# Editing an antibody Fv against the toxin RelE

The target was the addiction module toxin RelE from Nocardia: MPSVYSGQEELRWVGDALDRLRELPQPVQRGLGYGLHRVQTGQTPLDFKPMPTVGSGAFELRFRDRTGAYRMFYVARFGDVVYVLHTFTKKTQKTAPGDLSVGRDRYRAAEADARKG

The starting antibody Fv, numbered sequentially along each chain, was: VH: EVQLLESGGGLVQPGGSLRLSCAASGFTFSDATMSWVRQAPGKGLEWVSSIWSFGFGIYYADSVKGRFTISRDNSKNTLYLQMNSLRAEDTAVYYCAREPLTSGSGSELSWVWGQGTTVTVSS VL: QAVLTQPASLSASPGASASLTCTLRSGISIAIYQVYWYQQKPGSPPQYLLRYYSDSDKQQGSGVPSRFSGSKDASANAGILLISGLQSEDEADYYCMIDLQVKEVFGGGTKLTVL

The two are predicted to dock like this:
């Protein structure tokens, strides 16, 4: 018997998060997309990290290959929507202050969007 | 130096077909998301379709779904729009556009528009 | 029930300012969207002006004068294009656009008259 899939949560892309994903190499798009699909279906992504410095219930989806280390901030606790806050490359071991600032600002925007809907 | 040049417009009867082309130069075409936007006479801009740098990211306006097909040939730096089952309301100037990158400089951060090609659908 | 609403026309005097609004329908917050603005003169293709997401995340088009600026009015759920120091060549149609979750949506356009 194939598994019965429950409903898939909607994705909403904040700011330029999708634009940035579109500009990444195809294997990276597939890897991050697969991680998002798992989140949308209630599964645990293969590689992720809590990001309380971005906001309560925010996470960092992670993917790495020969071309670099790639990250995506998301939050899935605002109703039945997974908000993708930011897509970026990680240049150092620590997340850059600029990327954290983007994440925080967009977390607030996602919260505002969720309250309207 | 960035240029988009549309061609293939013309007069066609309802129910007919037409294929638009957009020749691109002055940027790395294969990295760009490309769009078609149309404007009926005396009316506003209406998005028609977009295609990501990889062909599986393809999206259409509801008004053209099932009738229009966007495609690209990266080896020829050319964007296409195949229009089938044309209707009078499809009469418009059709613009090719390149969407901006999120980082870069100059025109890479800007929308770039072609001159447009005119499609007239009438008996 | 339009997704983005712009006033059809607006008039302002040379040297004054014009504030062009682009209102997103209720139920969808402008806060998460980048707002793009375009200028179109008769017989010409649209020309990109700027993009605004926030004061720290915005981009001016190449060669576009700094008297053109973007903002958002959160209480009105709207993007704003401000044109200060109006000049006669600013008379044109102005369109806003957002990428509404992979579907691009244009406002209906505002015809700005400079009198």
């Amino acid at each position: 018997m194939p598994s019965v899939y429950s409903g898939q949560e909607e994705l909403r892309w904040v700011g330029d998060a999708l634009d940035r994903l579109r500009e990444l190499p195809q294997p990276v798009q597939r890897g991050l997309g697969y991680g998002l699909h798992r989140v949308q279906t209630g599964q645990t992504p293969l590689d992720f990290k809590p990001m309380p410095t971005v906001g309560s219930g925010a996470f960092e989806l992670r993917f790495r290959d020969r071309t670099g280390a790639y990250r995506m901030f998301y939050v899935a606790r605002f109703g039945d929507v997974v908000y993708v806050l930011h897509t970026f490359t990680k240049k150092t071991q620590k997340t850059a202050p600029g990327d954290l600032s983007v994440g925080r600002d967009r977390y607030r925007a996602a919260e505002a969007d969720a309250r309207k809907g | 130096e960035v240029q988009l040049l549309e061609s293939g417009g013309g007069l066609v009867q309802p129910g007919g077909s037409l294929r638009l082309s957009c020749a691109a130069s002055g940027f790395t075409f294969s990295d760009a998301t490309m769009s078609w936007v149309r404007q009926a006479p005396g009316k506003g801009l209406e998005w028609v379709s977009s295609i990501w740098s990889f062909g599986f990211g393809i999206y259409y306006a509801d008004s053209v779904k099932g009738r229009f097909t966007i495609s690209r040939d990266n080896s020829k730096n050319t964007l296409y729009l195949q229009m089938n089952s044309l209707r009078a309301e499809d009469t418009a100037v059709y613009y090719c556009a390149r969407e901006p990158l999120t980082s870069g400089s100059g025109s890479e951060l800007s929308w770039v528009w072609g001159q447009g090609t005119t499609v007239t659908v009438s008996s | 029930q339009a997704v983005l609403t712009q006033p059809a026309s607006l008039s302002a005097s040379p040297g004054a300012s014009a504030s062009l609004t682009c209102t997103l329908r209720s139920g969808i917050s402008i806060a998460i969207y980048q707002v793009y603005w375009y200028q179109q003169k008769p017989g010409s293709p649209p020309q990109y002006l700027l993009r605004y997401y926030s004061d720290s995340d915005k981009q001016q088009g190449s060669g576009v004068p700094s008297r053109f600026s973007g903002s958002k009015d959160a209480s009105a759920n709207a993007g704003i294009l401000l044109i200060s120091g109006l000049q006669s060549e600013d008379e044109a149609d102005y369109y806003c656009m957002i990428d509404l979750q992979v579907k691009e949506v244009f406002g209906g356009g505002t015809k700005l008259t400079v009198l």

All structures and binding outcomes here were predicted by computer, and none was measured in an experiment.

## Heavy W52F and heavy T102R

The first design combined heavy W52F in CDR-H2 with heavy T102R in CDR-H3, and predicted binding was greatly reduced. Heavy Trp52 had rested against target Leu18 and Arg22, while heavy Thr102 had nestled among target Asp16, Asp19 and Arg20 and hydrogen-bonded to Glu23. No reliable pose emerged, so either the smaller ring or the long arginine could have been responsible.

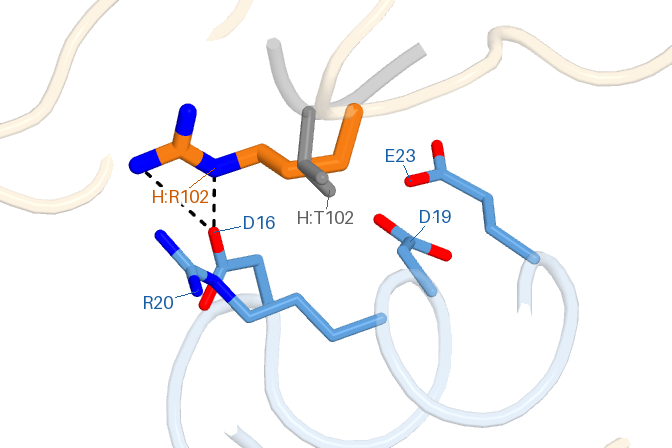
Heavy T102R is shown with the old side chain in gray, the new one in orange, and target Asp16, Asp19, Arg20 and Glu23 in blue. The close-ups each come from a single predicted structure, whose polar contacts are dashed; some don't hold up in repeat predictions, and the text doesn't count them.

## Light I28L

With light I28L in CDR-L1, the antibody was predicted to bind far more weakly than the start, which remained the working design. Light Ile28 had only grazed target Asp113, and the leucine variant could not be placed with confidence. The contacts did not explain so large an effect.

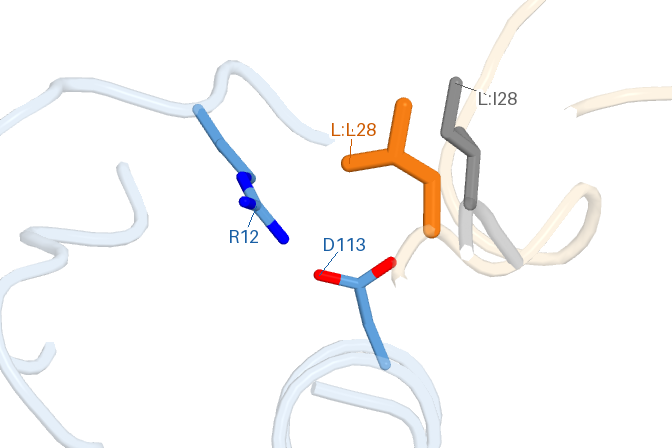
Light I28L is shown near target Arg12 and Asp113.

## Heavy T102S and light I32L

Pairing heavy T102S with light I32L made binding much less likely, by the model. Light Ile32, in CDR-L1, had lain against target Val14, Ala109 and Asp113, its backbone hydrogen-bonded to that of Gly15. Leucine moved a branch in that side chain, and serine removed a methyl group from heavy Thr102. Either might have spoiled a close fit, but there was no dependable pose to inspect.

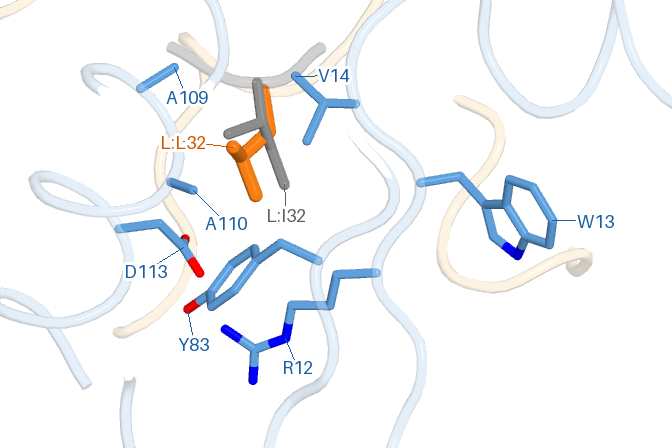
Light I32L appears among target residues including Val14, Ala109 and Asp113.

## Light Q101Y

Light Q101Y, in CDR-L3, sharply reduced predicted binding. The glutamine had leaned on target Arg12 and hydrogen-bonded to the backbone of Trp13, in a strand. The new pose was uncertain, but a bulky ring probably could not stand in for the amide there.

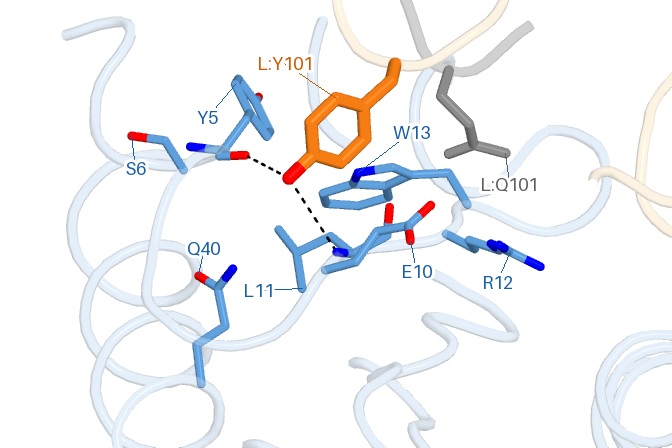
Light Q101Y is drawn with target residues including Leu11, Arg12 and Trp13.

## Heavy L101Y

The design carrying heavy L101Y in CDR-H3 was predicted to bind much more weakly. The leucine had sat against target Glu23, the helix residue held by neighbouring heavy Thr102. Tyrosine may have been too large for that arrangement, although the model offered no trustworthy pose.

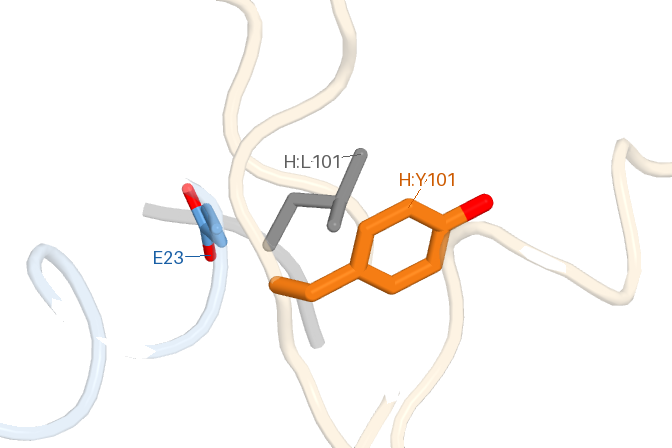
Heavy L101Y is laid onto the working design's pose beside target Glu23.

## Light D99E and light V102D

Two CDR-L3 edits, light D99E and light V102D, left predicted binding essentially unchanged. Like the aspartate before it, light Glu99 formed a salt bridge with target Arg22 while lying near the similarly charged Asp19. Light residue 102 stayed peripheral, brushing target Trp13 and Leu18 instead of Leu18 and Arg22. Elsewhere, the light chain lost some packing against target Ala109 and Arg106, but its Asp57 no longer crowded target Asp16. Neither edit was kept.

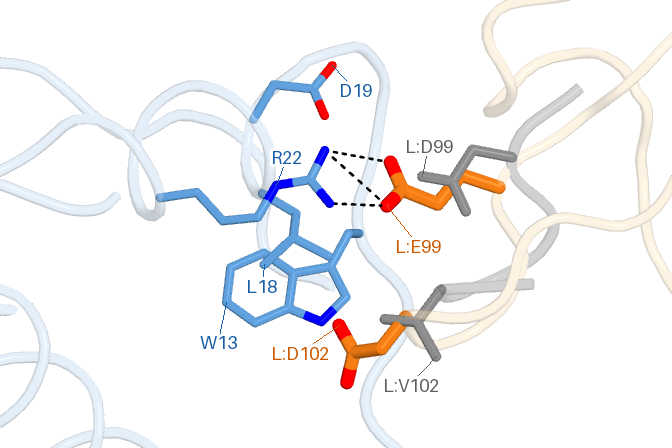
Light D99E and V102D are shown with target Trp13, Leu18, Asp19 and Arg22.

## Heavy T102P and light Q101D

When heavy T102P came with light Q101D, predicted binding fell steeply, leaving no convincing pose. Proline lacked the hydroxyl and backbone NH that threonine could offer target Glu23. Aspartate, unlike glutamine, had no side-chain donor for the backbone of target Trp13. Either loss could have mattered.

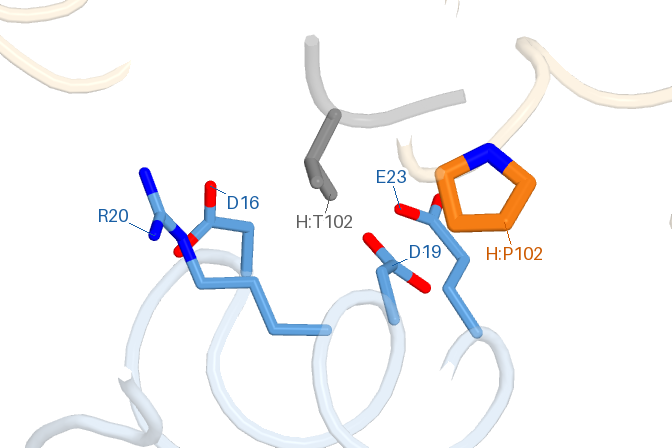
Heavy T102P is overlaid on the working design's pose near target Asp16, Asp19, Arg20 and Glu23.

## Light G27H and light Q101N

Light G27H together with light Q101N greatly improved predicted binding, and this became the working design. Light His27, in CDR-L1, only skimmed target Lys116 and Gly117, as glycine had. Light Asn101 preserved the contact with target Arg12 and the bond to the Trp13 backbone, using a shorter amide side chain.

The differences lay elsewhere. Heavy Ser103 gained backbone and side-chain hydrogen bonds to target Glu23, and light Val102 settled against target Leu18. Heavy Thr102 lost its packing with target Asp16 and Arg20, as did light Ala31 with target Ala109. This suggested a small repositioning of the antibody, for which neither edit alone could be credited.

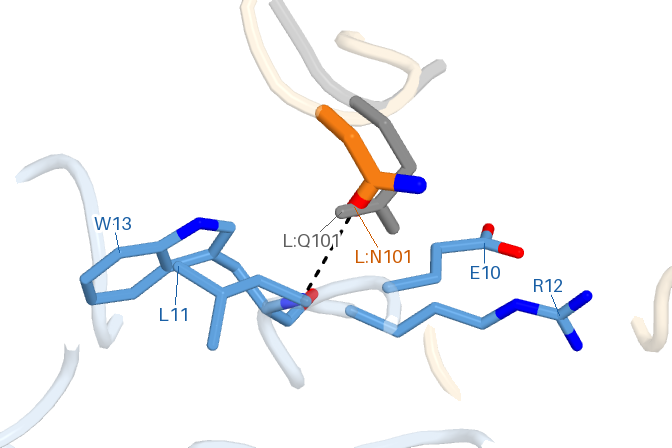
Light Q101N appears alongside target Glu10, Leu11, Arg12 and Trp13.

## Heavy L101Y and light V102W

Adding heavy L101Y and light V102W made the new working design far less likely to bind, by the model. Large aromatics replaced the side chains touching target Glu23 and Leu18, respectively, and the complex could not be modelled reliably. The tyrosine had already been costly alone, so the tryptophan's share remained unknown.

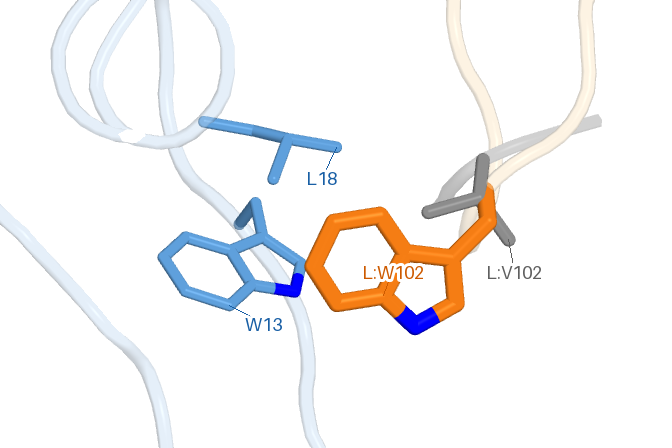
Light V102W is laid onto the working design's pose next to target Trp13 and Leu18.

## Light Q34S and light N101Y

With light Q34S and light N101Y, predicted binding was heavily reduced. Light Gln34, in CDR-L1, had covered target Gly15 and Asp16 and hydrogen-bonded to Asp19, probably beyond a serine's reach. Tyrosine again removed the amide facing target Trp13. The pose was unresolved, and the two effects could not be separated.

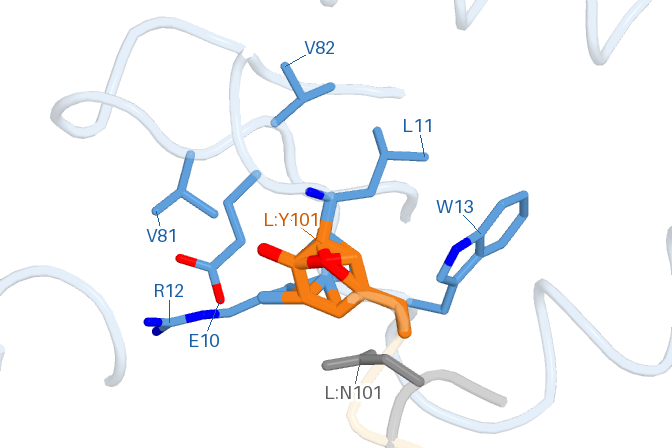
Light N101Y is shown with target residues including Leu11, Arg12 and Trp13.

## Heavy F56V and heavy S103T

A design with heavy F56V and heavy S103T was predicted to bind far more weakly. Heavy Phe56, in CDR-H2, had spread across target Gln26 and Gln29, and heavy Ser103 had bonded to target Glu23. Valine offered less surface, and threonine's extra methyl might have crowded those bonds, though without a credible pose both explanations stayed tentative.

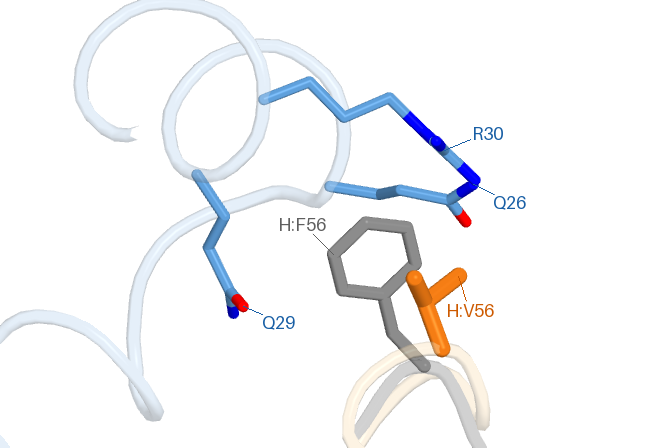
Heavy F56V is drawn beside target Gln26, Gln29 and Arg30.

## Heavy E99R

Heavy E99R, a charge reversal in CDR-H3, improved predicted binding and entered the working design. Glutamate had formed a salt bridge with target Arg22. Arginine paired with target Asp19 instead, while lying against Arg22 despite their shared charge. Because target Asp19 also had the acidic light Asp99 nearby, a positive charge plausibly balanced this cluster better. Heavy Thr102 also regained target Asp16 and light Asn77 met target Lys116, while light Val102 eased away from target Leu18.

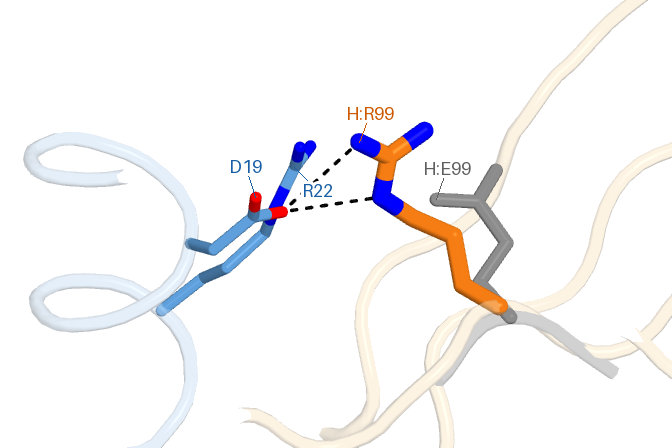
Heavy E99R is shown with target Asp19 and Arg22.

## Light S26V

After light S26V in CDR-L1, predicted binding was about the same, and the edit was not retained. Serine had scarcely reached target Lys116, and valine made no consistent contact. Light Asn77 also lost its contact with that lysine, suggesting that this edge contributed little.

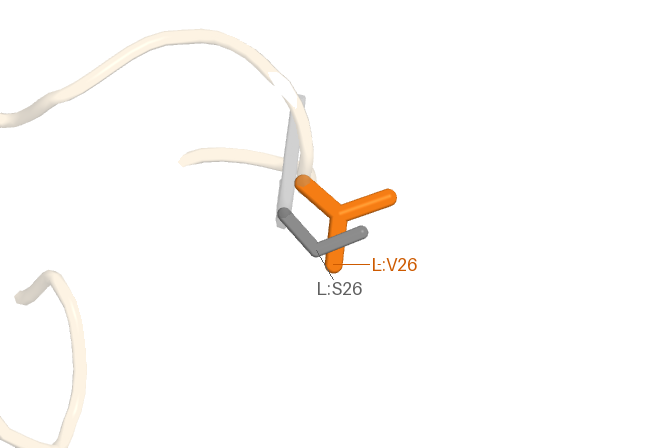
Light S26V is shown with no target residue close enough to draw.

## Heavy F54D and heavy R99T

Combining heavy F54D in CDR-H2 with heavy R99T reduced predicted binding. Heavy Asp54 kept the phenylalanine's contact with target Gln26 and added a hydrogen bond to its backbone. Heavy Thr99, however, gave up the salt bridge to target Asp19 and hardly reached Arg22. That loss may have outweighed the gains, which included light Asp99 pairing with target Arg22 and light Val102 returning to target Leu18.

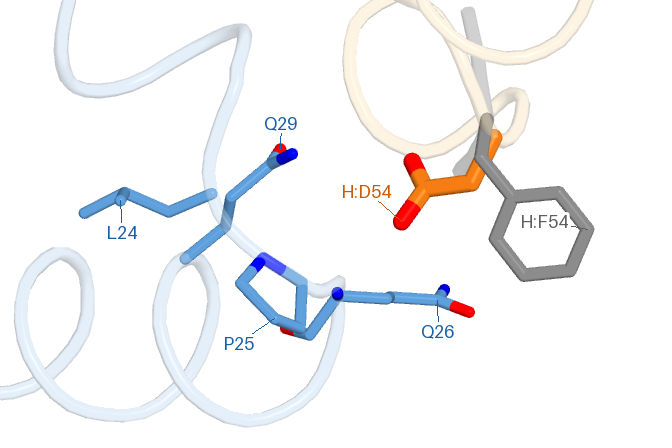
Heavy F54D appears near target Leu24, Pro25, Gln26 and Gln29.

## Heavy F54N and light I28L

With heavy F54N and light I28L, the antibody was predicted to bind more tightly, and both edits joined the working design. Heavy Asn54 traded ring packing at target Gln26 for a hydrogen bond to Gln29. Light Leu28 pressed against target Arg12, which isoleucine had merely brushed. Heavy Thr33 also met target Arg22 and light Asn101 gained a hydrogen bond to target Trp13, while some packing at target Leu18, Arg106 and Lys116 disappeared.

Light I28L alone had been very costly in the starting design. Its effect may therefore have depended on the intervening edits, or been offset by heavy Asn54.

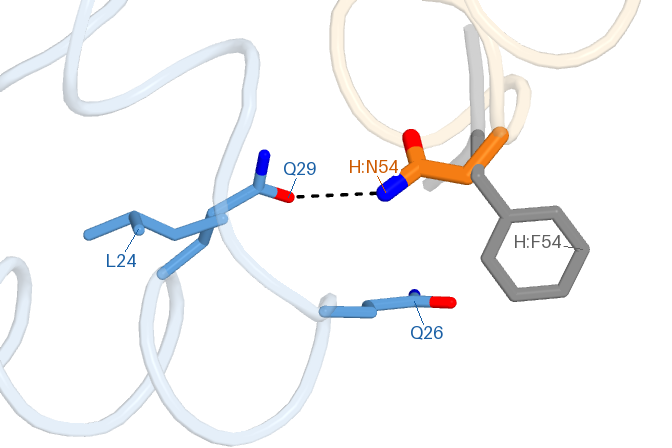
Heavy F54N is drawn with target Leu24, Gln26 and Gln29.

## Heavy W52S

Heavy W52S made binding much less likely, by the model. Tryptophan had spanned target Arg22 and Gln29, whereas serine touched only Arg22. Hydrogen bonds from heavy Ser103 to target Glu23 and from light Gln34 to target Asp19 vanished too, suggesting that the large ring helped seat both chains.

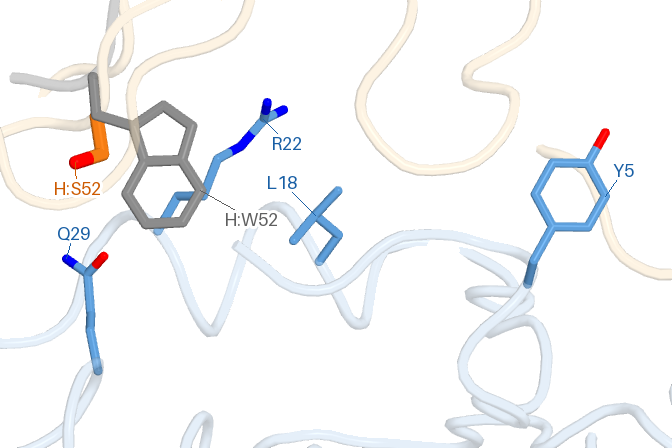
Heavy W52S is shown with target Tyr5, Leu18, Arg22 and Gln29.

## Heavy F54N and E99R with light G27H, I28L and Q101N

The best design overall carried these five edits. It had a confidently modelled interface and was predicted to bind far more tightly than the start.

Its sequence was: VH: EVQLLESGGGLVQPGGSLRLSCAASGFTFSDATMSWVRQAPGKGLEWVSSIWSNGFGIYYADSVKGRFTISRDNSKNTLYLQMNSLRAEDTAVYYCARRPLTSGSGSELSWVWGQGTTVTVSS VL: QAVLTQPASLSASPGASASLTCTLRSHLSIAIYQVYWYQQKPGSPPQYLLRYYSDSDKQQGSGVPSRFSGSKDASANAGILLISGLQSEDEADYYCMIDLNVKEVFGGGTKLTVL

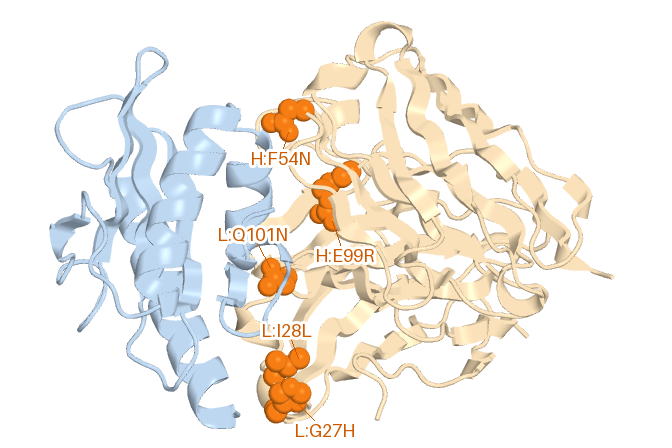
The whole final complex is shown with the target in pale blue, the binder in pale orange, and side chains that differ from the start as orange spheres.

Along the target's helical face, the predictions favored small hydroxyl side chains, heavy Thr102 and Ser103, bonding to target Glu23, with heavy Leu101 alongside. Target Asp19 was best served by the positive heavy Arg99 and the amide of light Gln34. The aromatics heavy Trp52 and Phe56 covered target Arg22, Gln26, Gln29 and Arg30, while heavy position 54 accepted a polar asparagine.

Along the target's strand, the favored design placed a short amide, light Asn101, at target Trp13, and the aliphatic light Leu28 and Ile32 over target Arg12 and Val14. Light position 26 appeared to matter little.

The predictions argued most directly against shrinking heavy Trp52 to serine and against tyrosine at position 101 of either chain. Replacing heavy Phe56, Thr102 or Ser103, or light Ile32 or Gln34, also looked risky, although those edits were only tested in pairs.